The target is 2-amino-4-hydroxy-6-hydroxymethyldihydropteridine pyrophosphokinase from Cellvibrionales.

Target sequence: MHINNEEKNHVIISVGSNIDPLPNIKKSQEILSLETTFILAADSIETTPVGYLNQANFFNTAFFVSTNLPYEDFNLSLKTIENTMGRKRGPIKAGPRIIDLDIIIWNEYIITEDYYNFEYVSIPVNQIINDMSLVINRIRKNSK

Starting binder, a 64-residue miniprotein: DEEEEVEELIEKVLELIIELFKNSDEKNKDKVRKIFREFKKAVRNGKANPEALKKFLAKLYSLQ

This is the structural model for those sequences.
């Protein structure tokens, strides 16, 4: 099957870049539209780098998409898109980024502490939640 | 060198995929999606040498 009757998973993705950021964010949106139903992008915000001040400011946004892929396959696709847009440079973790694509909300659940810990994540993600009137579980559930 | 050629070819393949997807009817959009999945697999598996990348370009040019 190439397509199910409906795409079943709704995903909010945190997006960041500090190398030619607006063109690269736009390019990532275009690539995602190949394999998802692209629903909406939040407004971009400009943020200063944390911890590594000798690099350009980041632009951060969020994308809302739907997909038939399960979580692990979709996450792998996002990581492959990051690699295709720009190869990782050495082991320096805090260096400049062509594109970061991270899943923050999978269906009704927040799946990472980044949402709670970083305003560059939560501000664009909250814009999508509010604009689409989404009902999201804001308390992380233990799977004990 | 070959590493620079690979990077340039990857960018050309990706730009052509994006352009064709935007400008194609639904039948050709499905063909572009299939080529993109194969291209991502080649990149992921370290098989995106210049010969393979030029074959992807030829497939994409055939859709114009």
């Amino acid at each position: 099957m190439h397509i199910n009757n409906e795409e079943k998973n709704h995903v909010i993705i945190s997006v960041g870049s500090n190398i030619d950021p607006l063109p690269n964010i736009k390019k990532s949106q275009e690539i995602l539209s190949l394999e998802t139903t692209f629903i909406l992008a939040a407004d971009s915000i400009e943020t200063t780098p944390v911890g590594y001040l000798n690099q350009a400011n980041f632009f951060n946004t969020a994308f809302f998409v739907s997909t038939n892929l399960p979580y692990e396959d979709f996450n792998l696709s996002l990581k492959t898109i990051e690699n295709t847009m720009g190869r990782k440079r050495g082991p320096i973790k805090a260096g400049p980024r062509i594109i970061d694509l991270d899943i923050i909300i999978w269906n009704e659940y927040i799946i990472t502490e980044d949402y709670y810990n970083f305003e560059y994540v939560s501000i664009p993600v909250n814009q999508i939640i509010n604009d689409m009137s989404l009902v999201i579980n804001r308390i992380r559930k233990n799977s004990k | 060198d070959e590493e620079e050629e690979v990077e340039e070819l990857i960018e050309k393949v990706l730009e052509l995929i994006i352009e064709l997807f935007k400008n194609s009817d639904e039948k050709n959009k499905d063909k572009v999606r299939k080529i993109f999945r194969e291209f991502k697999k080649a990149v992921r598996n370290g098989k995106a040498n210049p010969e393979a990348l030029k074959k992807f370009l030829a497939k994409l040019y055939s859709l114009q």

Every structure and binding outcome here is computed, and none has been measured.

The first step is p.Arg33Glu, in the binder's second helix, where the arginine rests on target Leu34 and hydrogen-bonds to its backbone. When this replacement is applied, contact with the target should weaken sharply. The variant cannot be placed reliably. Glutamate cannot donate that hydrogen bond, and its charge may be unwelcome near target Glu35.

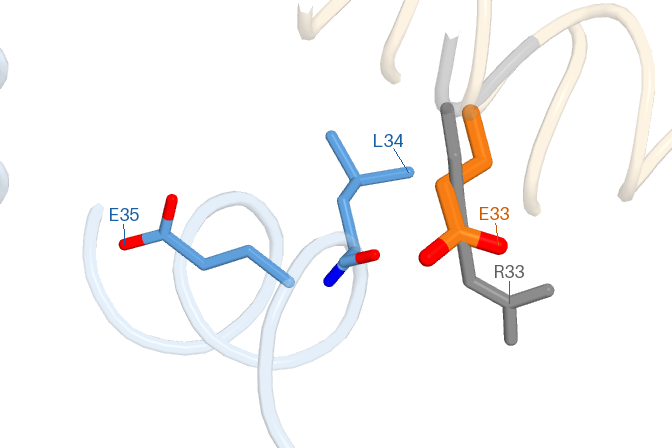
Binder p.Arg33Glu beside target Leu34 and Glu35, with the old side chain gray, the new one orange and target residues blue. Here and below, any dashes link polar atoms that lie close in one sampled model; the text follows the consensus of the predictions, so the two can differ.

Next comes p.Val6Tyr+p.Val43Asn. Val6, in the first helix, has no steady target contact, and Val43, in the second, grazes target Thr84. The pair is predicted to render the binder less sticky. Tyr6 finds no lasting partner, while Asn43 hydrogen-bonds to Thr84. That bond may not repay the cost of stripping water from an amide, but either replacement could be responsible.

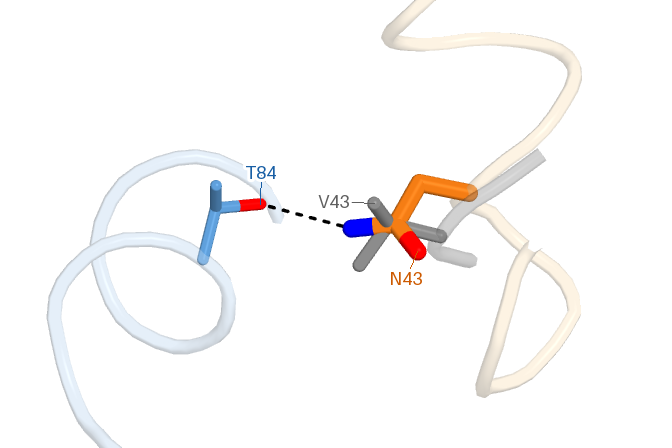
Binder p.Val43Asn beside target Thr84.

With p.Val32Ala, the binder shortens a second-helix residue that only brushes target Leu34. Predicted binding after this replacement: reduced. The complex has no dependable pose, which the loss of so marginal a contact does not explain.

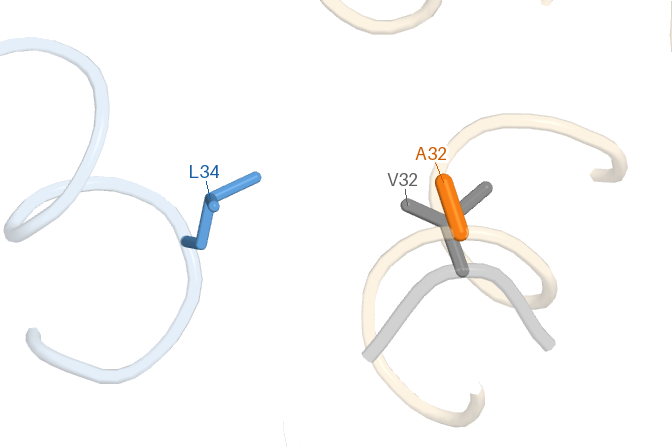
Binder p.Val32Ala beside target Leu34.

The next step is p.Lys22Tyr+p.Phe36Met. Lys22, in the first helix, forms a salt bridge with target Glu30, and Phe36, in the second, lies across target Ile31, Leu34 and Glu35. Binding of this variant is expected to decrease relative to the baseline, the best design so far. Tyr22 leans on Glu30 and hydrogen-bonds to its backbone, and binder Lys40 gains packing against Glu35, but Met36 only skims Ile31 and Glu35. Losing the ring, the salt bridge or both could account for the decline.

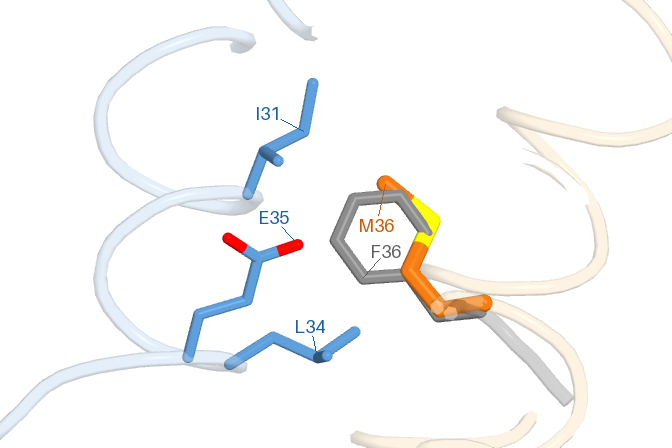
Binder p.Phe36Met beside target Ile31, Leu34 and Glu35.

In p.Lys40Asn, the second helix gives up a lysine that forms a salt bridge with target Glu35, hydrogen-bonds to Ser77 and lies against Thr80. Contact with the target should weaken greatly. No convincing pose emerges, perhaps because asparagine is too short to reach the surface that lysine covers.

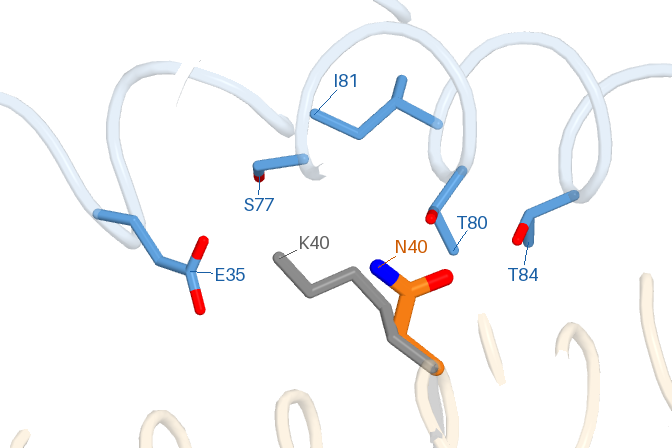
Binder p.Lys40Asn laid onto the earlier design's pose, with target Glu35, Ser77, Thr80, Ile81 and Thr84.

Then p.Phe36Leu alters the residue covering target Ile31, Leu34 and Glu35 on its own. In the model, this makes the binder less sticky, and its placement becomes uncertain. Leucine is hydrophobic too, so the site probably needs the breadth of a flat ring.

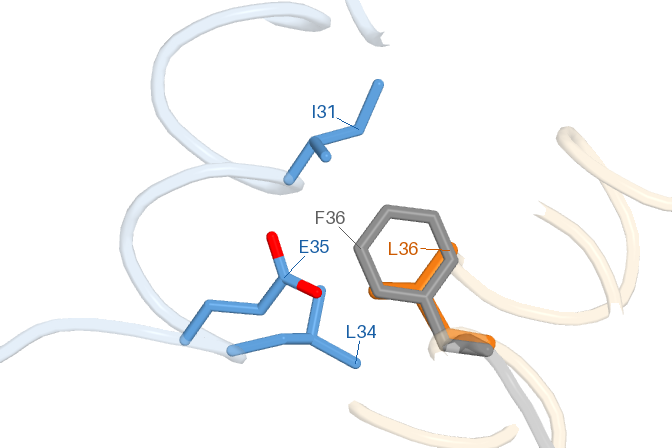
Binder p.Phe36Leu beside target Ile31, Leu34 and Glu35.

Further along the second helix, p.Arg44Ala trims an arginine that rests on target Leu76. Predicted binding afterward: essentially unchanged. Ala44 makes only glancing contact with target Thr80, so the arginine's charge and its touch on Leu76 seem to contribute little.

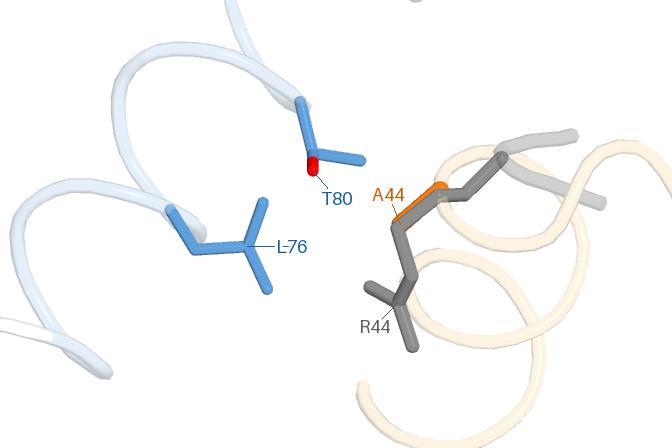
Binder p.Arg44Ala beside target Leu76 and Thr80.

The replacement p.Phe21Lys changes a first-helix ring that sits against target Ser33 and Leu34. Binding is expected to fall below the baseline. The variant has no well-defined position on the target. A flexible, charged side chain is probably a poor cover for Leu34, even with the acidic target Glu30 nearby.

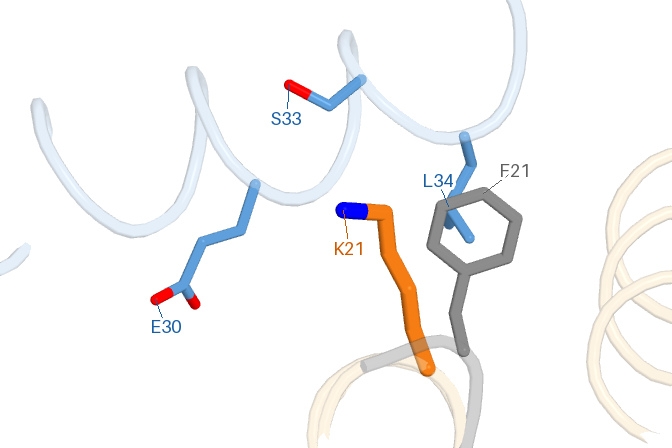
Binder p.Phe21Lys beside target Glu30, Ser33 and Leu34.

Also in the first helix, p.Glu15Asp shortens an acid that makes only slight contact with target Lys27. With this replacement, contact with the target should strengthen. Asp15 forms a salt bridge with Lys27. Since the charge is the same, the gain likely comes from geometry, with the shorter chain holding its carboxylate where the lysine can meet it. This variant becomes the baseline.

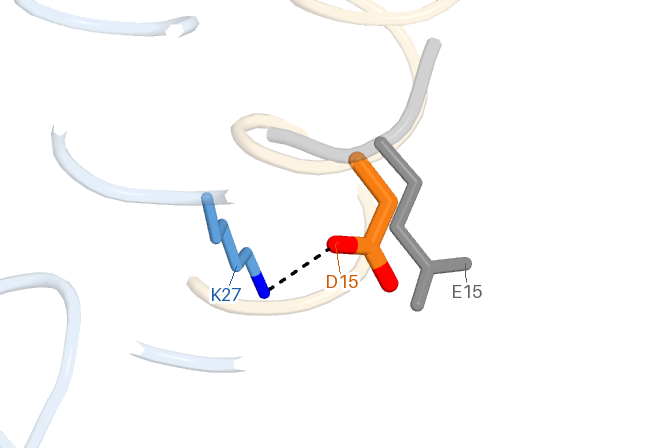
Binder p.Glu15Asp beside target Lys27.

On that background comes p.Val43Tyr, at a valine that now sits against target Thr80 and Thr84. The replacement is predicted to make the binder much stickier. Tyr43 lies on target Asn83 and Thr84, and binder Arg44 gains contact with Thr80, although binder Leu14 loses a contact with Lys27. The ring probably covers a stretch of target helix that valine is too small to span. Tyr43 joins Asp15 in the baseline.

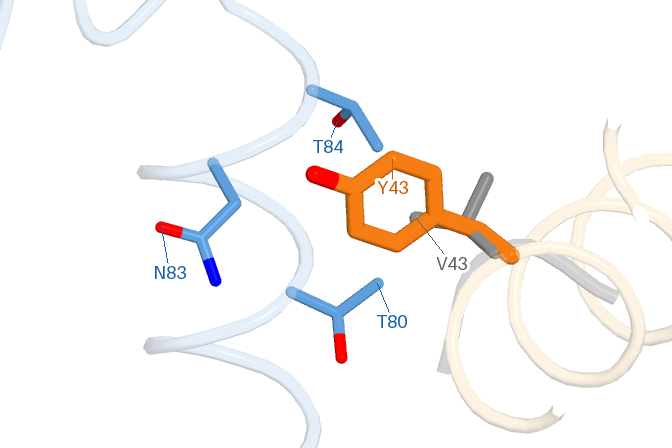
Binder p.Val43Tyr beside target Thr80, Asn83 and Thr84.

The following step is p.Phe36Tyr+p.Arg44Gln. Phe36 covers target Ile31, Leu34 and Glu35, while Arg44 touches target Leu76 and Thr80. Predicted binding after the pair: improved. Both new residues keep those contacts and add hydrogen bonds, Tyr36 to Glu35 and Gln44 to Thr80. Binder Lys40 settles against Ser77 and Tyr43 against Thr80, while Leu14 loses target Met85 and Arg33 loses its bond to the Leu34 backbone. Adding polar bonds without sacrificing packing plausibly explains the gain, though the credit cannot be divided. Both replacements are carried forward.

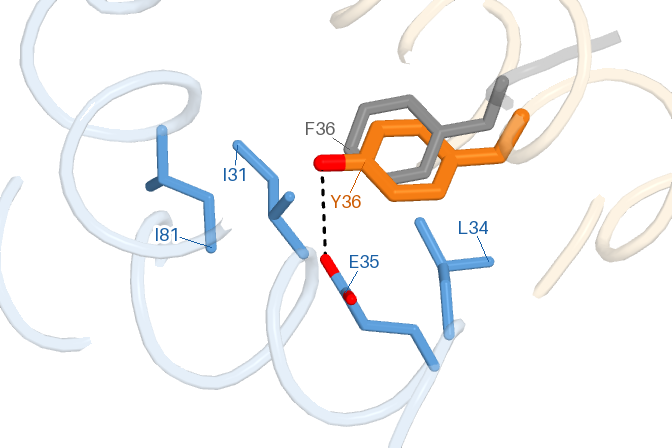
Binder p.Phe36Tyr beside target Ile31, Leu34, Glu35 and Ile81.

Now p.Lys40Glu reverses the charge of the residue that pairs with target Glu35, hydrogen-bonds to Ser77 and lies along Ser77 and Thr80. Binding is expected to stay about level with the baseline. Glu40 loses both polar interactions and puts like charge near Glu35, yet still rests on Ser77 and Thr80. Set beside the asparagine result, this suggests that reach matters more than charge, although the improved baseline may simply be more forgiving. Lys40 stays.

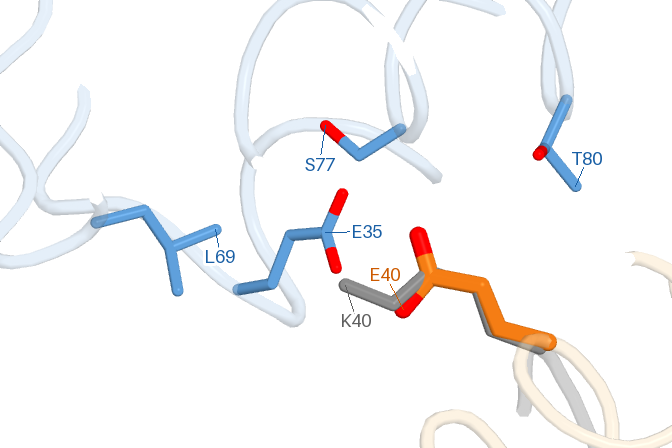
Binder p.Lys40Glu beside target Glu35, Leu69, Ser77 and Thr80.

In p.Ile17Val+p.Arg33Gln, both old residues touch target Leu34, one from each of the binder's first two helices. Contact with the target should persist much as before. Val17 still reaches Leu34, Gln33 hydrogen-bonds to its backbone, and binder Phe21 picks up target Ser33. Unlike glutamate, glutamine is neutral and can donate a hydrogen bond, which may explain its acceptance, though the background also differs. Neither replacement is kept.

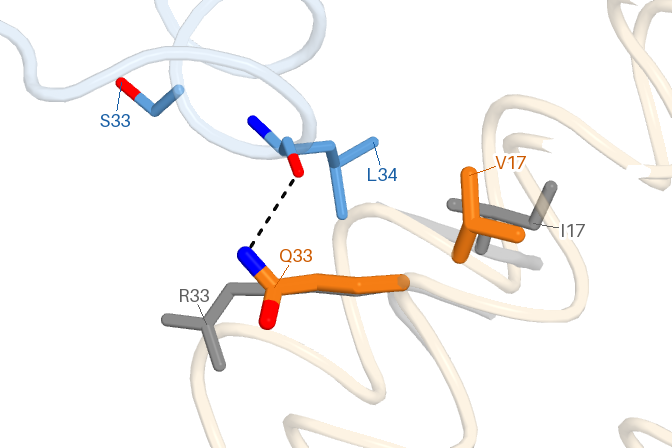
Binder p.Ile17Val+p.Arg33Gln beside target Ser33 and Leu34.

The step p.Ile10Thr puts a smaller, polar residue where the first helix meets target Thr84. The binder is predicted to be no more or less sticky. Thr10 keeps that contact, though binder Arg33 slips off Leu34 and Tyr43 off Asn83. Threonine's similar branched shape apparently suffices, and the baseline retains Ile10.

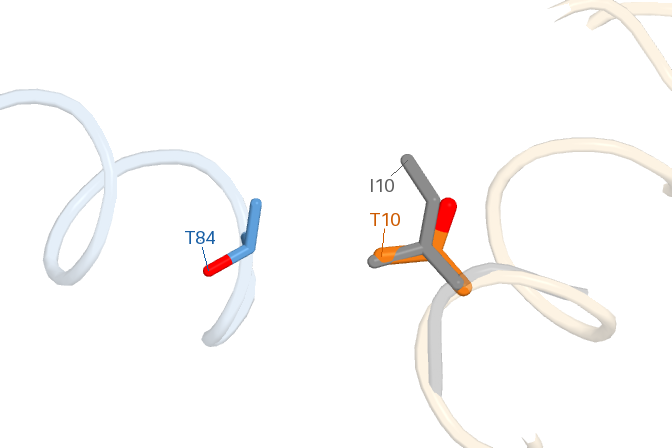
Binder p.Ile10Thr beside target Thr84.

One helical turn along, p.Leu14Ala cuts back a leucine that touches both target Ile31 and Thr84. Predicted binding after this replacement: greatly reduced. Ala14 holds no steady contact with the target. Leucine bridges two helical stretches of the target, and removing it likely leaves a hollow in the middle of the interface.

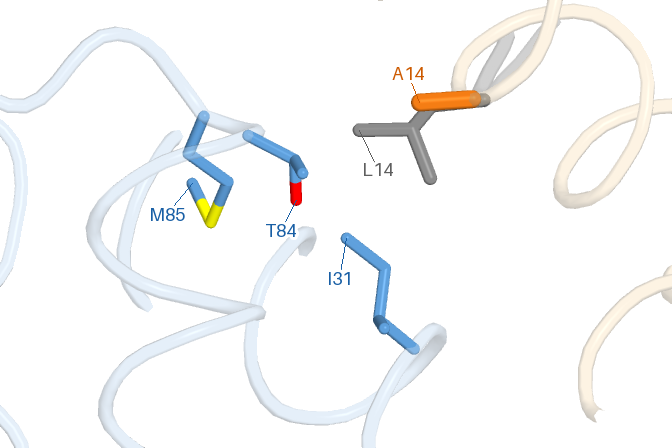
Binder p.Leu14Ala beside target Ile31, Thr84 and Met85.

With p.Tyr43Phe, the binder drops the hydroxyl from the ring lying on target Thr80, Asn83 and Thr84. Binding is expected to remain level with the baseline. Phe43 keeps the same contacts, which points to the ring as the source of the earlier gain over valine. Tyr43 is retained.

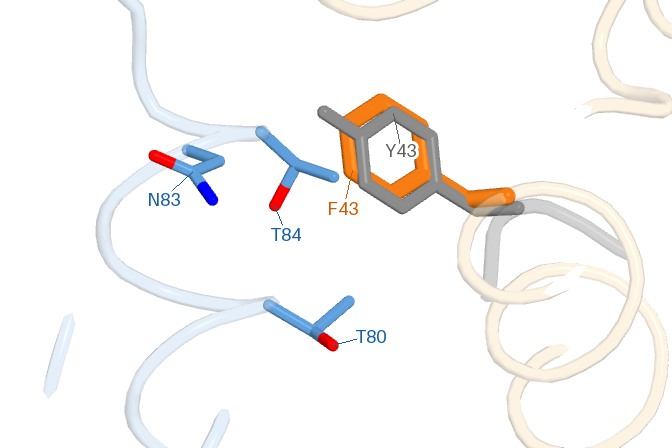
Binder p.Tyr43Phe beside target Thr80, Asn83 and Thr84.

The replacement p.Val32Ala returns on the current baseline, where the valine still just brushes target Leu34. This time, contact with the target should hold about steady. Ala32 grazes Leu34 as well, and binder Phe21 gains target Ser33. The same change was harmful in the starting design, so a better-anchored interface may be absorbing a small disturbance. Val32 stays.

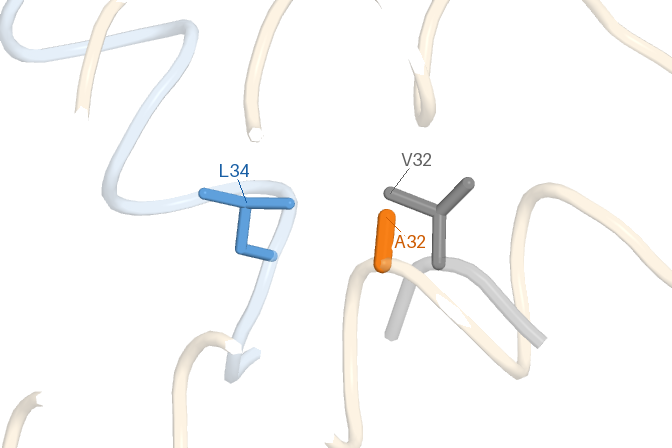
Binder p.Val32Ala beside target Leu34.

Then p.Tyr36Leu removes the ring that covers target Ile31, Leu34 and Glu35, along with its hydrogen bond to Glu35. The replacement is predicted to leave the binder less sticky. Leu36 touches Leu34 and Glu35 but misses Ile31. Binder Ile17 also loses Leu34, while Arg33 regains its backbone hydrogen bond. Leucine has now fallen short on both backgrounds, which supports a need for an aromatic ring here, and Tyr36 remains.

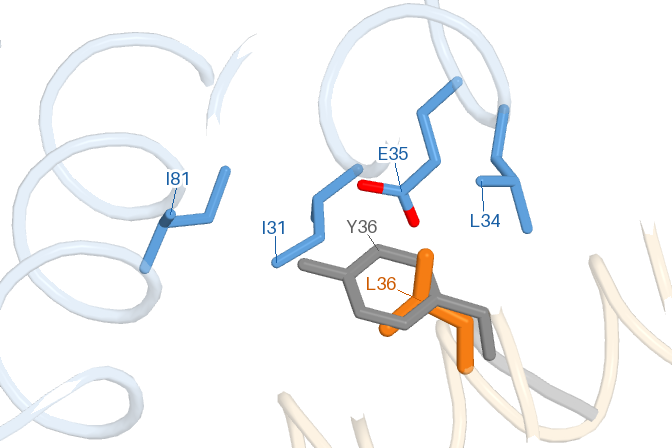
Binder p.Tyr36Leu beside target Ile31, Leu34, Glu35 and Ile81.

The best design overall is therefore p.Glu15Asp+p.Phe36Tyr+p.Val43Tyr+p.Arg44Gln. Its interface is modelled with confidence, and it is predicted to bind far better than the starting design.

Final sequence: DEEEEVEELIEKVLDLIIELFKNSDEKNKDKVRKIYREFKKAYQNGKANPEALKKFLAKLYSLQ

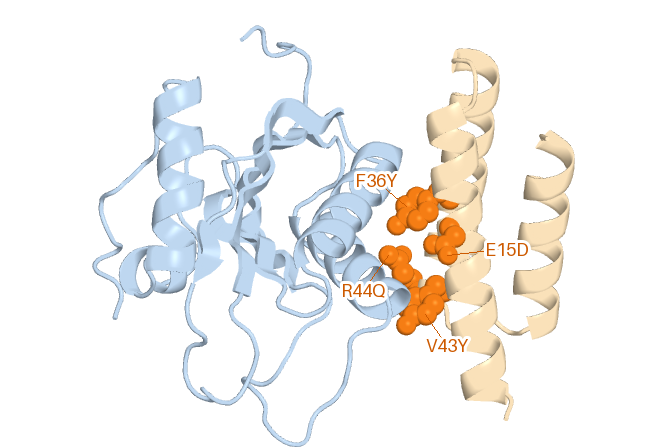
The whole final complex, with the target pale blue, the binder pale orange and the side chains that differ from the start as orange spheres.

For this target, the predictions favor a pair of binder helices that lay bulky side chains over Ile31 and Leu34 on one side and Thr80, Asn83 and Thr84 on the other. Binder position 14 wants a hydrophobic residue with the reach of leucine, position 36 an aromatic ring that extends to Ile31, and position 43 either tyrosine or phenylalanine. Phe21 is best kept over target Leu34. Binder Ile18 and Phe39 also sit in this interface, but are never varied.

Around that core, the predictions favor well-placed polar groups, most clearly aspartate at binder position 15 facing target Lys27. The hydrogen bonds from Tyr36 to target Glu35 and from Gln44 to target Thr80 are supported as a pair, and the bridge from Lys22 to target Glu30 is never tested alone. Position 40 seems to need enough length to lie along target Ser77 and Thr80, with either charge accepted in the improved design. Positions 10, 17 and 44 tolerate smaller residues, as does 32 once the interface is improved. The changes to avoid, on these predictions, are alanine at 14, lysine at 21, glutamate at 33, a non-aromatic residue at 36 and asparagine at 40.